The target is endoribonuclease YbeY from Clostridia.

Target sequence: MRVLIENLQNKIEVTDDMEELVRKAVNISLSIENFSIPSEISIMFVDNQHIREINREHRKIDKPTDVLSFPIVDMYDGVINSDSGDFDLDEDLLLLGDIIISLEMTKAQAEEYGHSFERELAFLVTHGVFHLLGYDHDTPEREEKMISKQYAVLKTLNLMI

Starting minibinder sequence: LKLDAIWILEPDATGAQKIMYKAYMGYAAAMLRRYREGKITEEQLEEFLRGAKETFFHKRPIA

This is the structural model for those sequences.
């Protein structure tokens, strides 16, 4: 499992502990799903200005948001929908997609909800990963399933409170 | 040095477009490596790069 982390903002300090937490959240999410295919996820930290621009251009919603996920592999509830030859290549990683996170929104939401910054960051990363795995919250049943899995990751990280 | 299948970032690109282009370039580099290693054909490479342009430029992300 390869996690690429790129810091594209200067509003919030990015520490080694934050990067370690992000890597743990990704790996635990895939472990809970029994997803063992060698793969890669890209995570980009941005500010509210840039995520607002991406949200406007790609979703036609002119406001910042906390996280945006761009899946590459067609998946549904943790299962690949197609025979992708791309992951049959020896030593090559399956490119699952990209997760874009606003650290300004992460901080603001942590303060609003009364949670640590670390808990909010891990939650948003986990949320993004489950979207890359084809989970969604478009119905009450799917929302409950996805939220339950996200909280299982936080529990494993000792970040439920 | 334009290829019809390759996304080339315009000089007036926004900050958002530059960020999305970074994601595209990571994908493109992986496909180019597979092509150089003989794992995909040139036609497959062009198809993958053209599809990636659509994904990273037009696809609606999930919030």
């Amino acid at each position: 499992m390869r996690v690429l982390i790129e810091n594209l903002q200067n509003k919030i300090e990015v520490t080694d502990d934050m990067e370690e937490l992000v890597r743990k959240a990704v790996n635990i999410s895939l472990s809970i799903e029994n997803f063992s295919i060698p793969s890669e996820i890209s995570i980009m930290f941005v500010d509210n200005q840039h995520i607002r621009e991406i949200n406007r251009e790609h979703r036609k919603i002119d406001k910042p948001t906390d996280v945006l996920s761009f899946p590459i592999v067609d998946m549904y509830d943790g299962v690949i929908n197609s025979d992708s030859g791309d992951f049959d290549l020896d030593e090559d990683l399956l490119l699952l997609g990209d997760i874009i996170i606003s650290l300004e929104m992460t901080k603001a939401q942590a303060e609003e909800y009364g949670h640590s910054f670390e808990r909010e960051l891990a939650f948003l990363v986990t949320h993004g990963v489950f979207h890359l795995l084809g989970y969604d919250h478009d119905t009450p049943e799917r929302e409950e399933k996805m939220i339950s899995k996200q909280y299982a990751v936080l529990k494993t990280l000792n970040l439920m409170i | 040095l334009k290829l019809d299948a390759i996304w080339i970032l315009e000089p007036d690109a926004t900050g958002a477009q530059k960020i999305m282009y970074k994601a595209y370039m990571g994908y493109a580099a992986a496909m180019l490596r597979r092509y150089r290693e003989g794992k995909i054909t040139e036609e497959q490479l062009e198809e993958f790069l053209r599809g990636a342009k659509e994904t990273f430029f037009h696809k609606r992300p999930i919030a």

All structures and effects on binding described here come from computation, not from experiment.

## Round 1: G15E and A63E

What do G15E in the binder's first helix and A63E at its tail end do?

Result: The predicted effect is neutral, and the starting design remains the current lead. E15 rests against target H50. E63 keeps the backbone hydrogen bonds to target H127, H131 and H137, adding a salt bridge to R59 and a hydrogen bond to T65. Repulsion from nearby target D66, along with contacts lost elsewhere, may offset these gains.

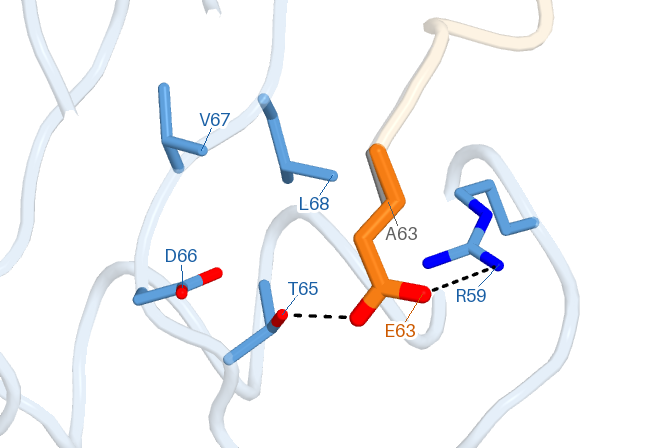
A63E near target R59, T65 and D66, with the old side chain gray, the new one orange and target residues blue. Only one of the repeated predictions is pictured each time, with dashes for its possible hydrogen bonds; only those that persist from model to model count as bonds in the text.

## Round 2: K59Y

How does K59Y, in the binder's tail loop, fare?

Result: The predicted effect is negative, so the current lead stays. Tyrosine lies against target F70 and P71 and keeps the backbone hydrogen bond to H58, but loses lysine's bond to the P71 backbone. The bulky ring may suit this loop poorly despite its added packing.

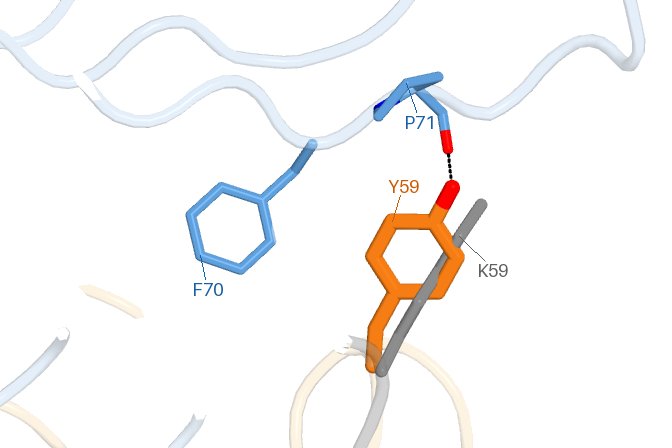
K59Y beside target F70 and P71.

## Round 3: Q17R and R34L

What follows from Q17R and R34L, both in the first helix?

Result: The pair has a strongly negative predicted effect and is dropped. No reliable binding pose emerges. In the current lead, Q17 only grazes target E57, whereas R34 touches target L89, forms a salt bridge with D92 and hydrogen-bonds to the L93 backbone. Leucine cannot supply those polar contacts, though Q17R may share the blame.

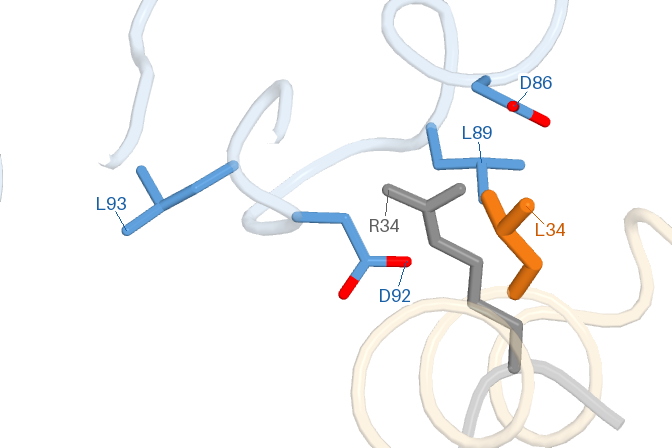
R34L laid onto the earlier design's pose, with target D86, L89, D92 and L93.

## Round 4: I19R and F56H

What if I19R in the first helix accompanies F56H in the second?

Result: The predicted effect is strongly negative, and neither is kept. The variant cannot be placed with confidence. Binder I19 had nestled among target L8, M44, H50 and I54, while F56 met target I72. Burying a charge in the largely nonpolar patch around I19 is probably costly, but the two replacements are not separated here.

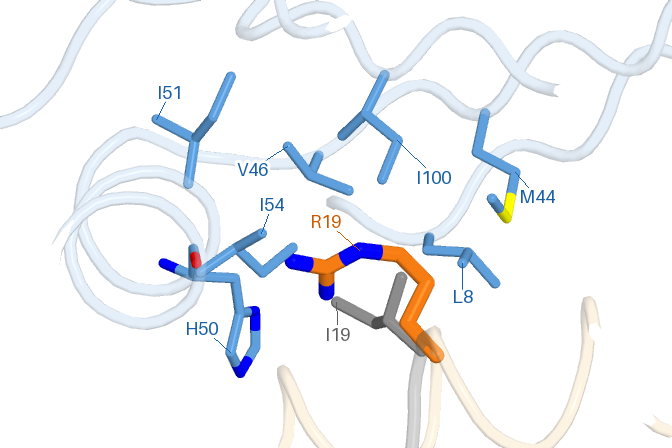
I19R laid onto the earlier design's pose, among target L8, M44, H50 and I54.

## Round 5: P61Y

How does the tail respond to P61Y?

Result: This replacement is rejected, with a strongly negative predicted effect. Binder P61 fits among target H58, R59, L68 and F70; with tyrosine, the pose becomes uncertain. Proline's compact ring probably both fills this space and holds the tail in shape.

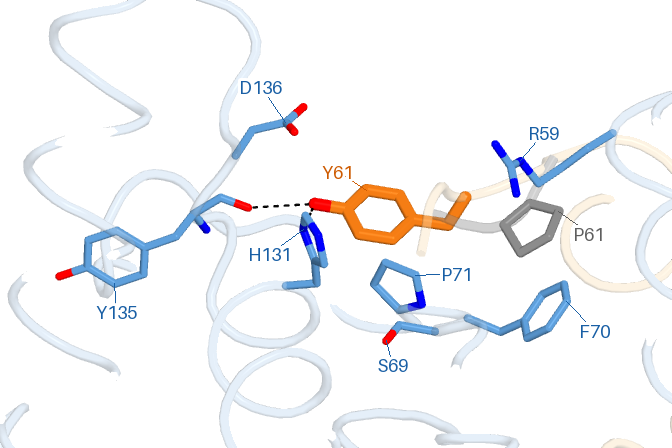
P61Y with target R59, S69, F70 and P71.

## Round 6: R60S and P61Y

What happens when P61Y comes with its tail neighbor R60S?

Result: Again the predicted effect is strongly negative, and the current lead stands. Serine removes a positive charge near target R59, but also the arginine that rests on that residue and bonds to its backbone. No dependable pose appears. Since P61Y does that alone, little can be learned about serine.

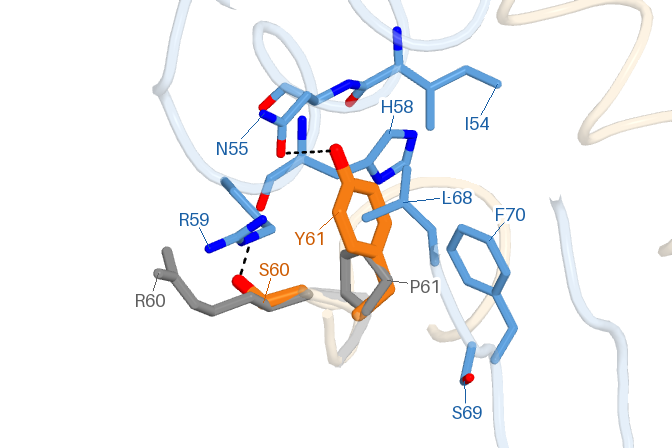
P61Y and R60S with target H58, R59, L68 and F70.

## Round 7: I19F

What does I19F, exchanging one hydrophobic side chain for another in the first helix, do?

Result: Its predicted effect is strongly negative, so isoleucine stays. The binder has no clear placement. The patch formed by target L8, M44, H50 and I54 seems to select for shape as well as hydrophobicity, accepting a branched side chain more readily than a broad ring.

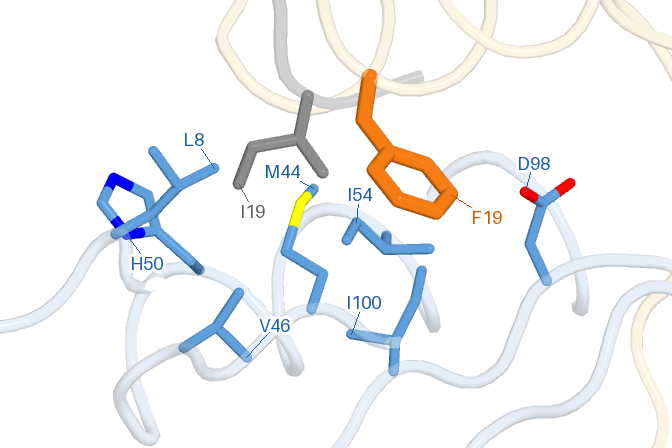
I19F among target L8, M44, V46, H50 and I54.

## Round 8: T14R and R60N

How do T14R, in the loop before the first helix, and R60N in the tail fare together?

Result: Both are discarded after a strongly negative predicted effect. They remove the side chains that hydrogen-bond to target E57 and to the backbone of target R59, respectively. With no trustworthy pose for the variant, the contacts cannot show which replacement matters more.

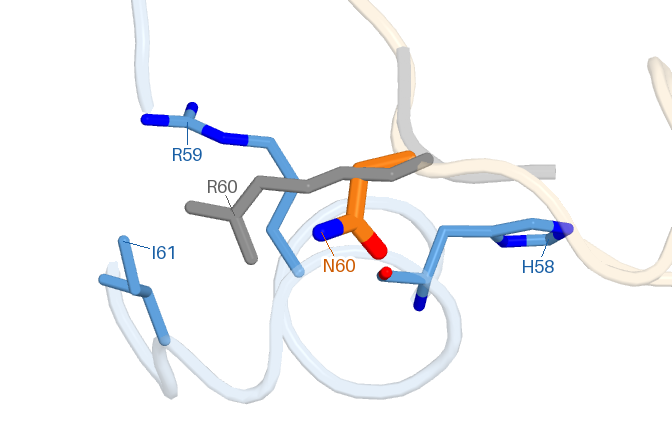
R60N near target H58, R59 and I61.

## Round 9: K59G

What happens when K59G removes a side chain from the tail?

Result: The predicted effect is strongly positive, and this variant becomes the current lead. Glycine gives up the bond to target P71 but retains the backbone bond to H58. Elsewhere, binder T14, I19 and K22 gain packing against target E57, V46 and M44, respectively. Glycine may permit a bend that lysine and tyrosine resist, letting the helix settle more closely.

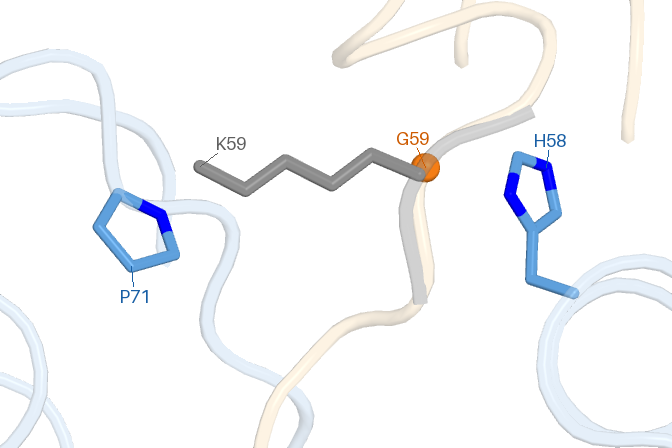
K59G beside target H58 and P71.

## Round 10: A63G

With G59 in place, what does A63G do at the tail's tip?

Result: The predicted effect is neutral, and alanine is retained. Either residue hydrogen-bonds to target H127 and H131 through its backbone, which may explain why the side chain matters little.

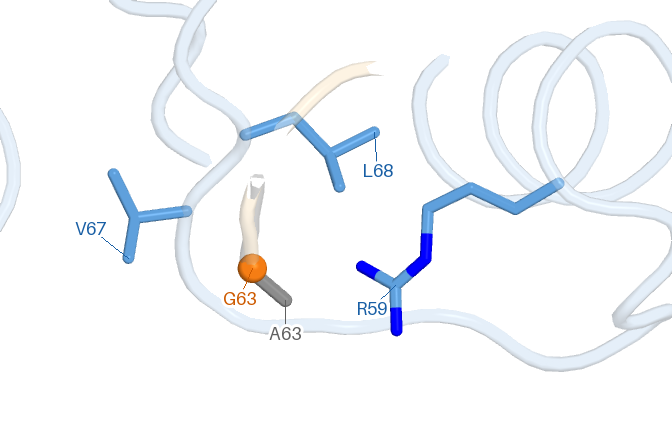
A63G with target R59, V67 and L68.

## Round 11: G26R and I62K

What comes of G26R in the first helix and I62K in the tail?

Result: Together they have a positive predicted effect and join the current lead. Where G26 made no lasting contact, R26 forms a salt bridge with target D98. K62 keeps the backbone pairing with target S69 and packing on H131, and adds a salt bridge to D136. Matching these acidic residues plausibly outweighs a few contacts lost elsewhere, though neither replacement can be credited alone.

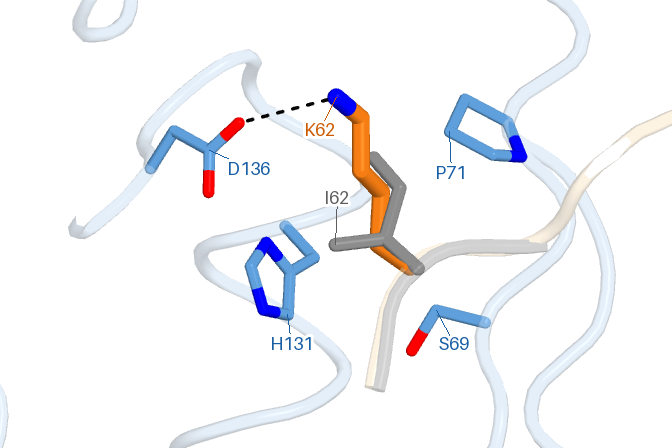
I62K with target S69, P71, H131 and D136.

## Round 12: F48K and F57Q

How do F48K and F57Q, both in the second helix, affect the design?

Result: The predicted effect is positive, and both are carried forward. F48 had rested on target G85, whereas K48 forms salt bridges with target D86 and D88. Position 57 only brushes target H58 before and after. Binder Y27 also gains a hydrogen bond to target D88, and M20 reaches target I100. Charge pairing with the acidic loop is a likely explanation, but F57Q may contribute.

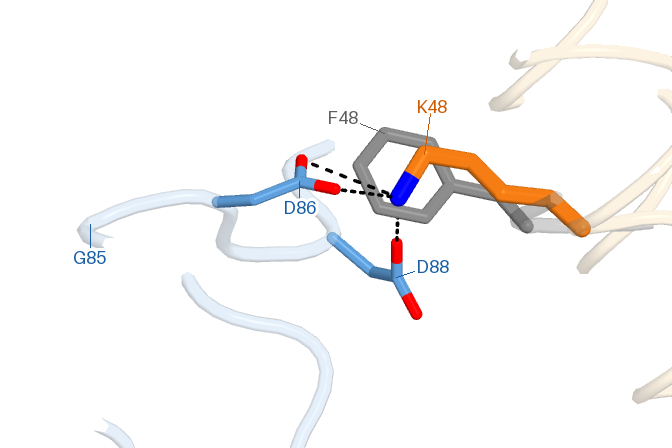
F48K beside target G85, D86 and D88.

## Round 13: A23E and G59A

What about A23E in the first helix with G59A in the tail?

Result: A strongly negative predicted effect leaves the current lead unchanged. A23 hardly met the target. E23 touches target M44 and hydrogen-bonds to S42, but brings its negative charge close to E6 and D98. Binder A59 keeps the backbone bond to target H58. Charge repulsion, the loss of glycine's flexibility or both could be responsible.

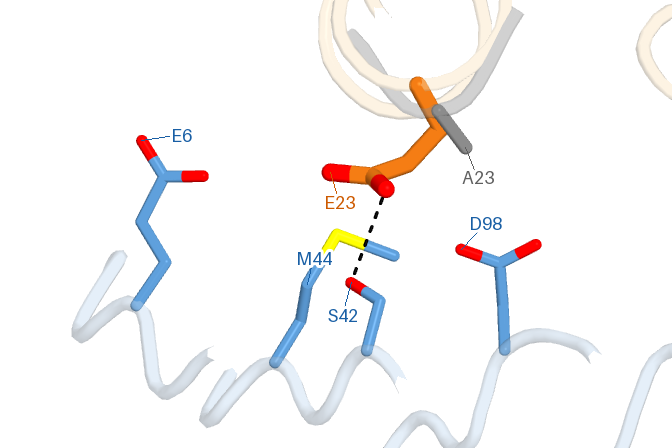
A23E among target E6, S42, M44 and D98.

## Round 14: R60E

What does reversing a tail charge with R60E do?

Result: The predicted effect is neutral, so R60 stays. Arginine lies against target R59 despite their like charges, while glutamate makes only glancing contact with target H58 and R59. Relieved repulsion and lost packing may cancel.

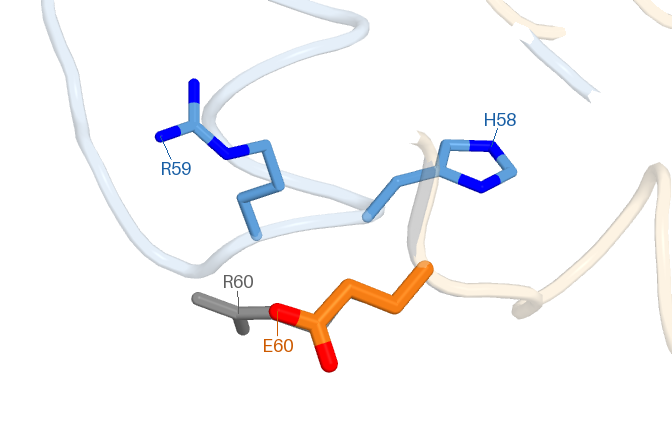
R60E near target H58 and R59.

## Round 15: A30Y

How does the first helix take A30Y?

Result: Neutral in its predicted effect, the replacement is not adopted. Alanine's contact with target D90 gives way to packing on L95 and a hydrogen bond to the L93 backbone. Meanwhile, binder Y27 loses its hold on target D88, so the change looks like an even trade.

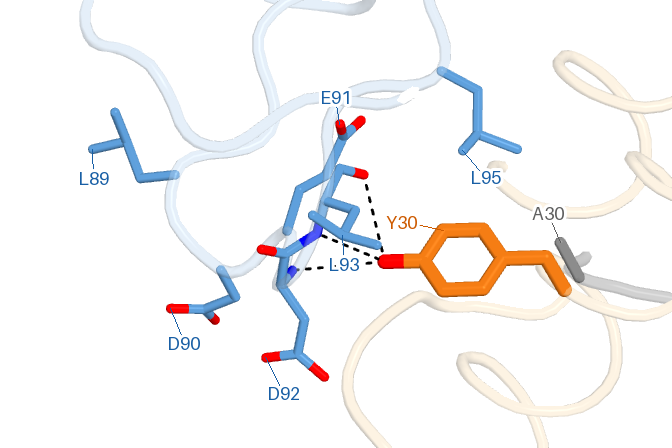
A30Y with target D90, L93 and L95.

## Round 16: F56M

What does F56M change in the second helix?

Result: The predicted effect is negligible, and F56 remains. In the current lead its ring touches target D98; M56 instead makes a backbone hydrogen bond to target H58. An aromatic ring appears dispensable here.

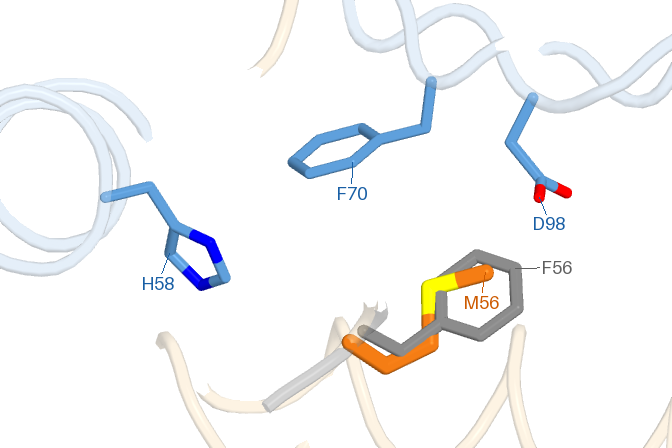
F56M with target H58, F70 and D98.

## Round 17: A30E and R60E

What happens with A30E in the first helix plus R60E in the tail?

Result: Their predicted effect is neutral, and neither is kept. E30 touches target L95 but approaches the like-charged D92, while E60 again makes little contact. Binder R33 gains a salt bridge to target D92 as Y27 lets go of target D88, perhaps balancing gains and losses.

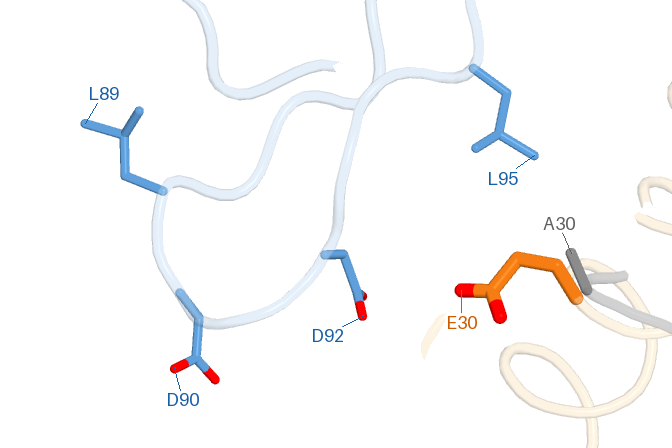
A30E near target L89, D90, D92 and L95.

## Round 18: G15M

What does G15M do near the start of the first helix?

Result: The current lead holds, as the predicted effect is neutral. Glycine scarcely reaches target H50 and E53, whereas methionine leans on H50, as glutamate did in round 1. That contact seems to add little.

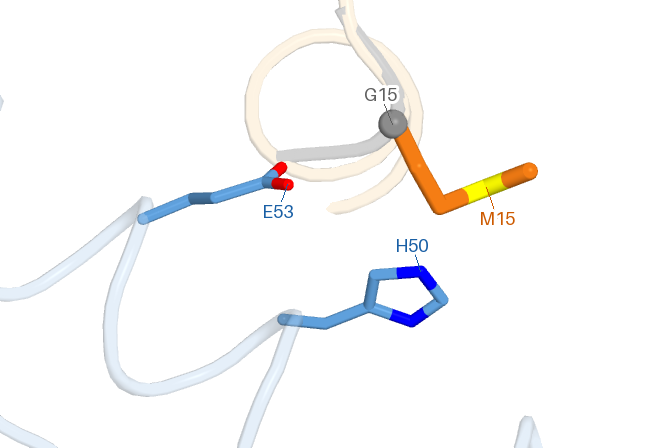
G15M beside target H50 and E53.

## Round 19: R33E

How does R33E, a charge reversal in the first helix, fare?

Result: The predicted effect is neutral, and R33 is retained. Its salt bridge to target D90 disappears, and glutamate finds no stable partner. Binder K39 gains a salt bridge to target D92 and R34 a bond to the target L93 backbone, which may compensate.

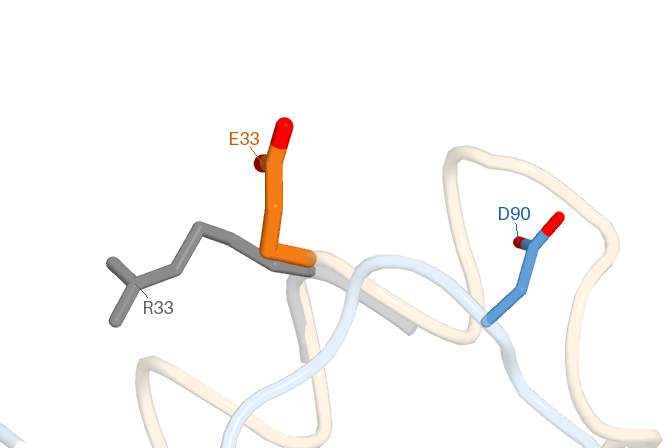
R33E near target D90.

## What the predictions favor

The best design overall comes from round 12 and carries G26R, F48K, F57Q, K59G and I62K. Relative to the start, their combined predicted effect is strongly positive, and the interface is modelled with confidence.

Final sequence: LKLDAIWILEPDATGAQKIMYKAYMRYAAAMLRRYREGKITEEQLEEKLRGAKETFQHGRPKA

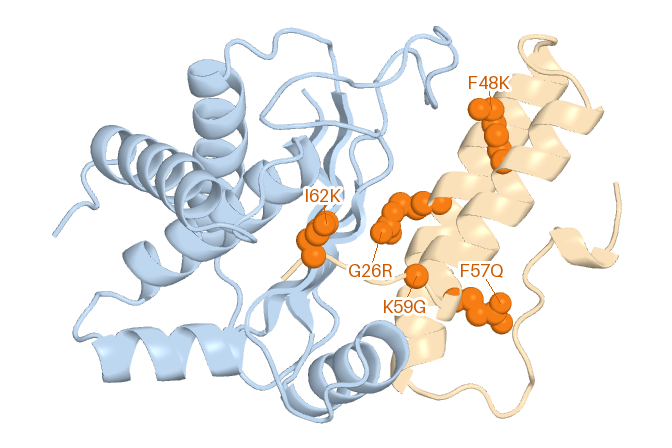
The whole final complex, with the target pale blue, the binder pale orange and side chains that differ from the start as orange spheres.

The predictions favor a closely fitted nonpolar center: binder A16, I19 and M20 against target L8, M44, V46, I54 and F70, with binder Y27 on target I72 and L95. In the binder's tail, they favor flexible G59 and compact P61, with backbone hydrogen bonds to target H58, S69 and H127.

Around this center, positive side chains suit the acidic surface. Binder K22 and R26 pair with target E6, R26 also with target D98, K48 with target D86 and D88, and K62 with target D136. Binder R34 may be worth keeping too, although it, like positions 26, 48 and 62, is changed only as part of a pair.

Binder positions 15, 30, 33, 56, 60 and 63 tolerate some replacements without predicted gain. The clearest things to avoid are large aromatic rings at 19 and 61. Tyrosine at 59 is also disfavored, and paired replacements suggest caution with a charge at 19 or an acid at 23, next to target E6 and D98.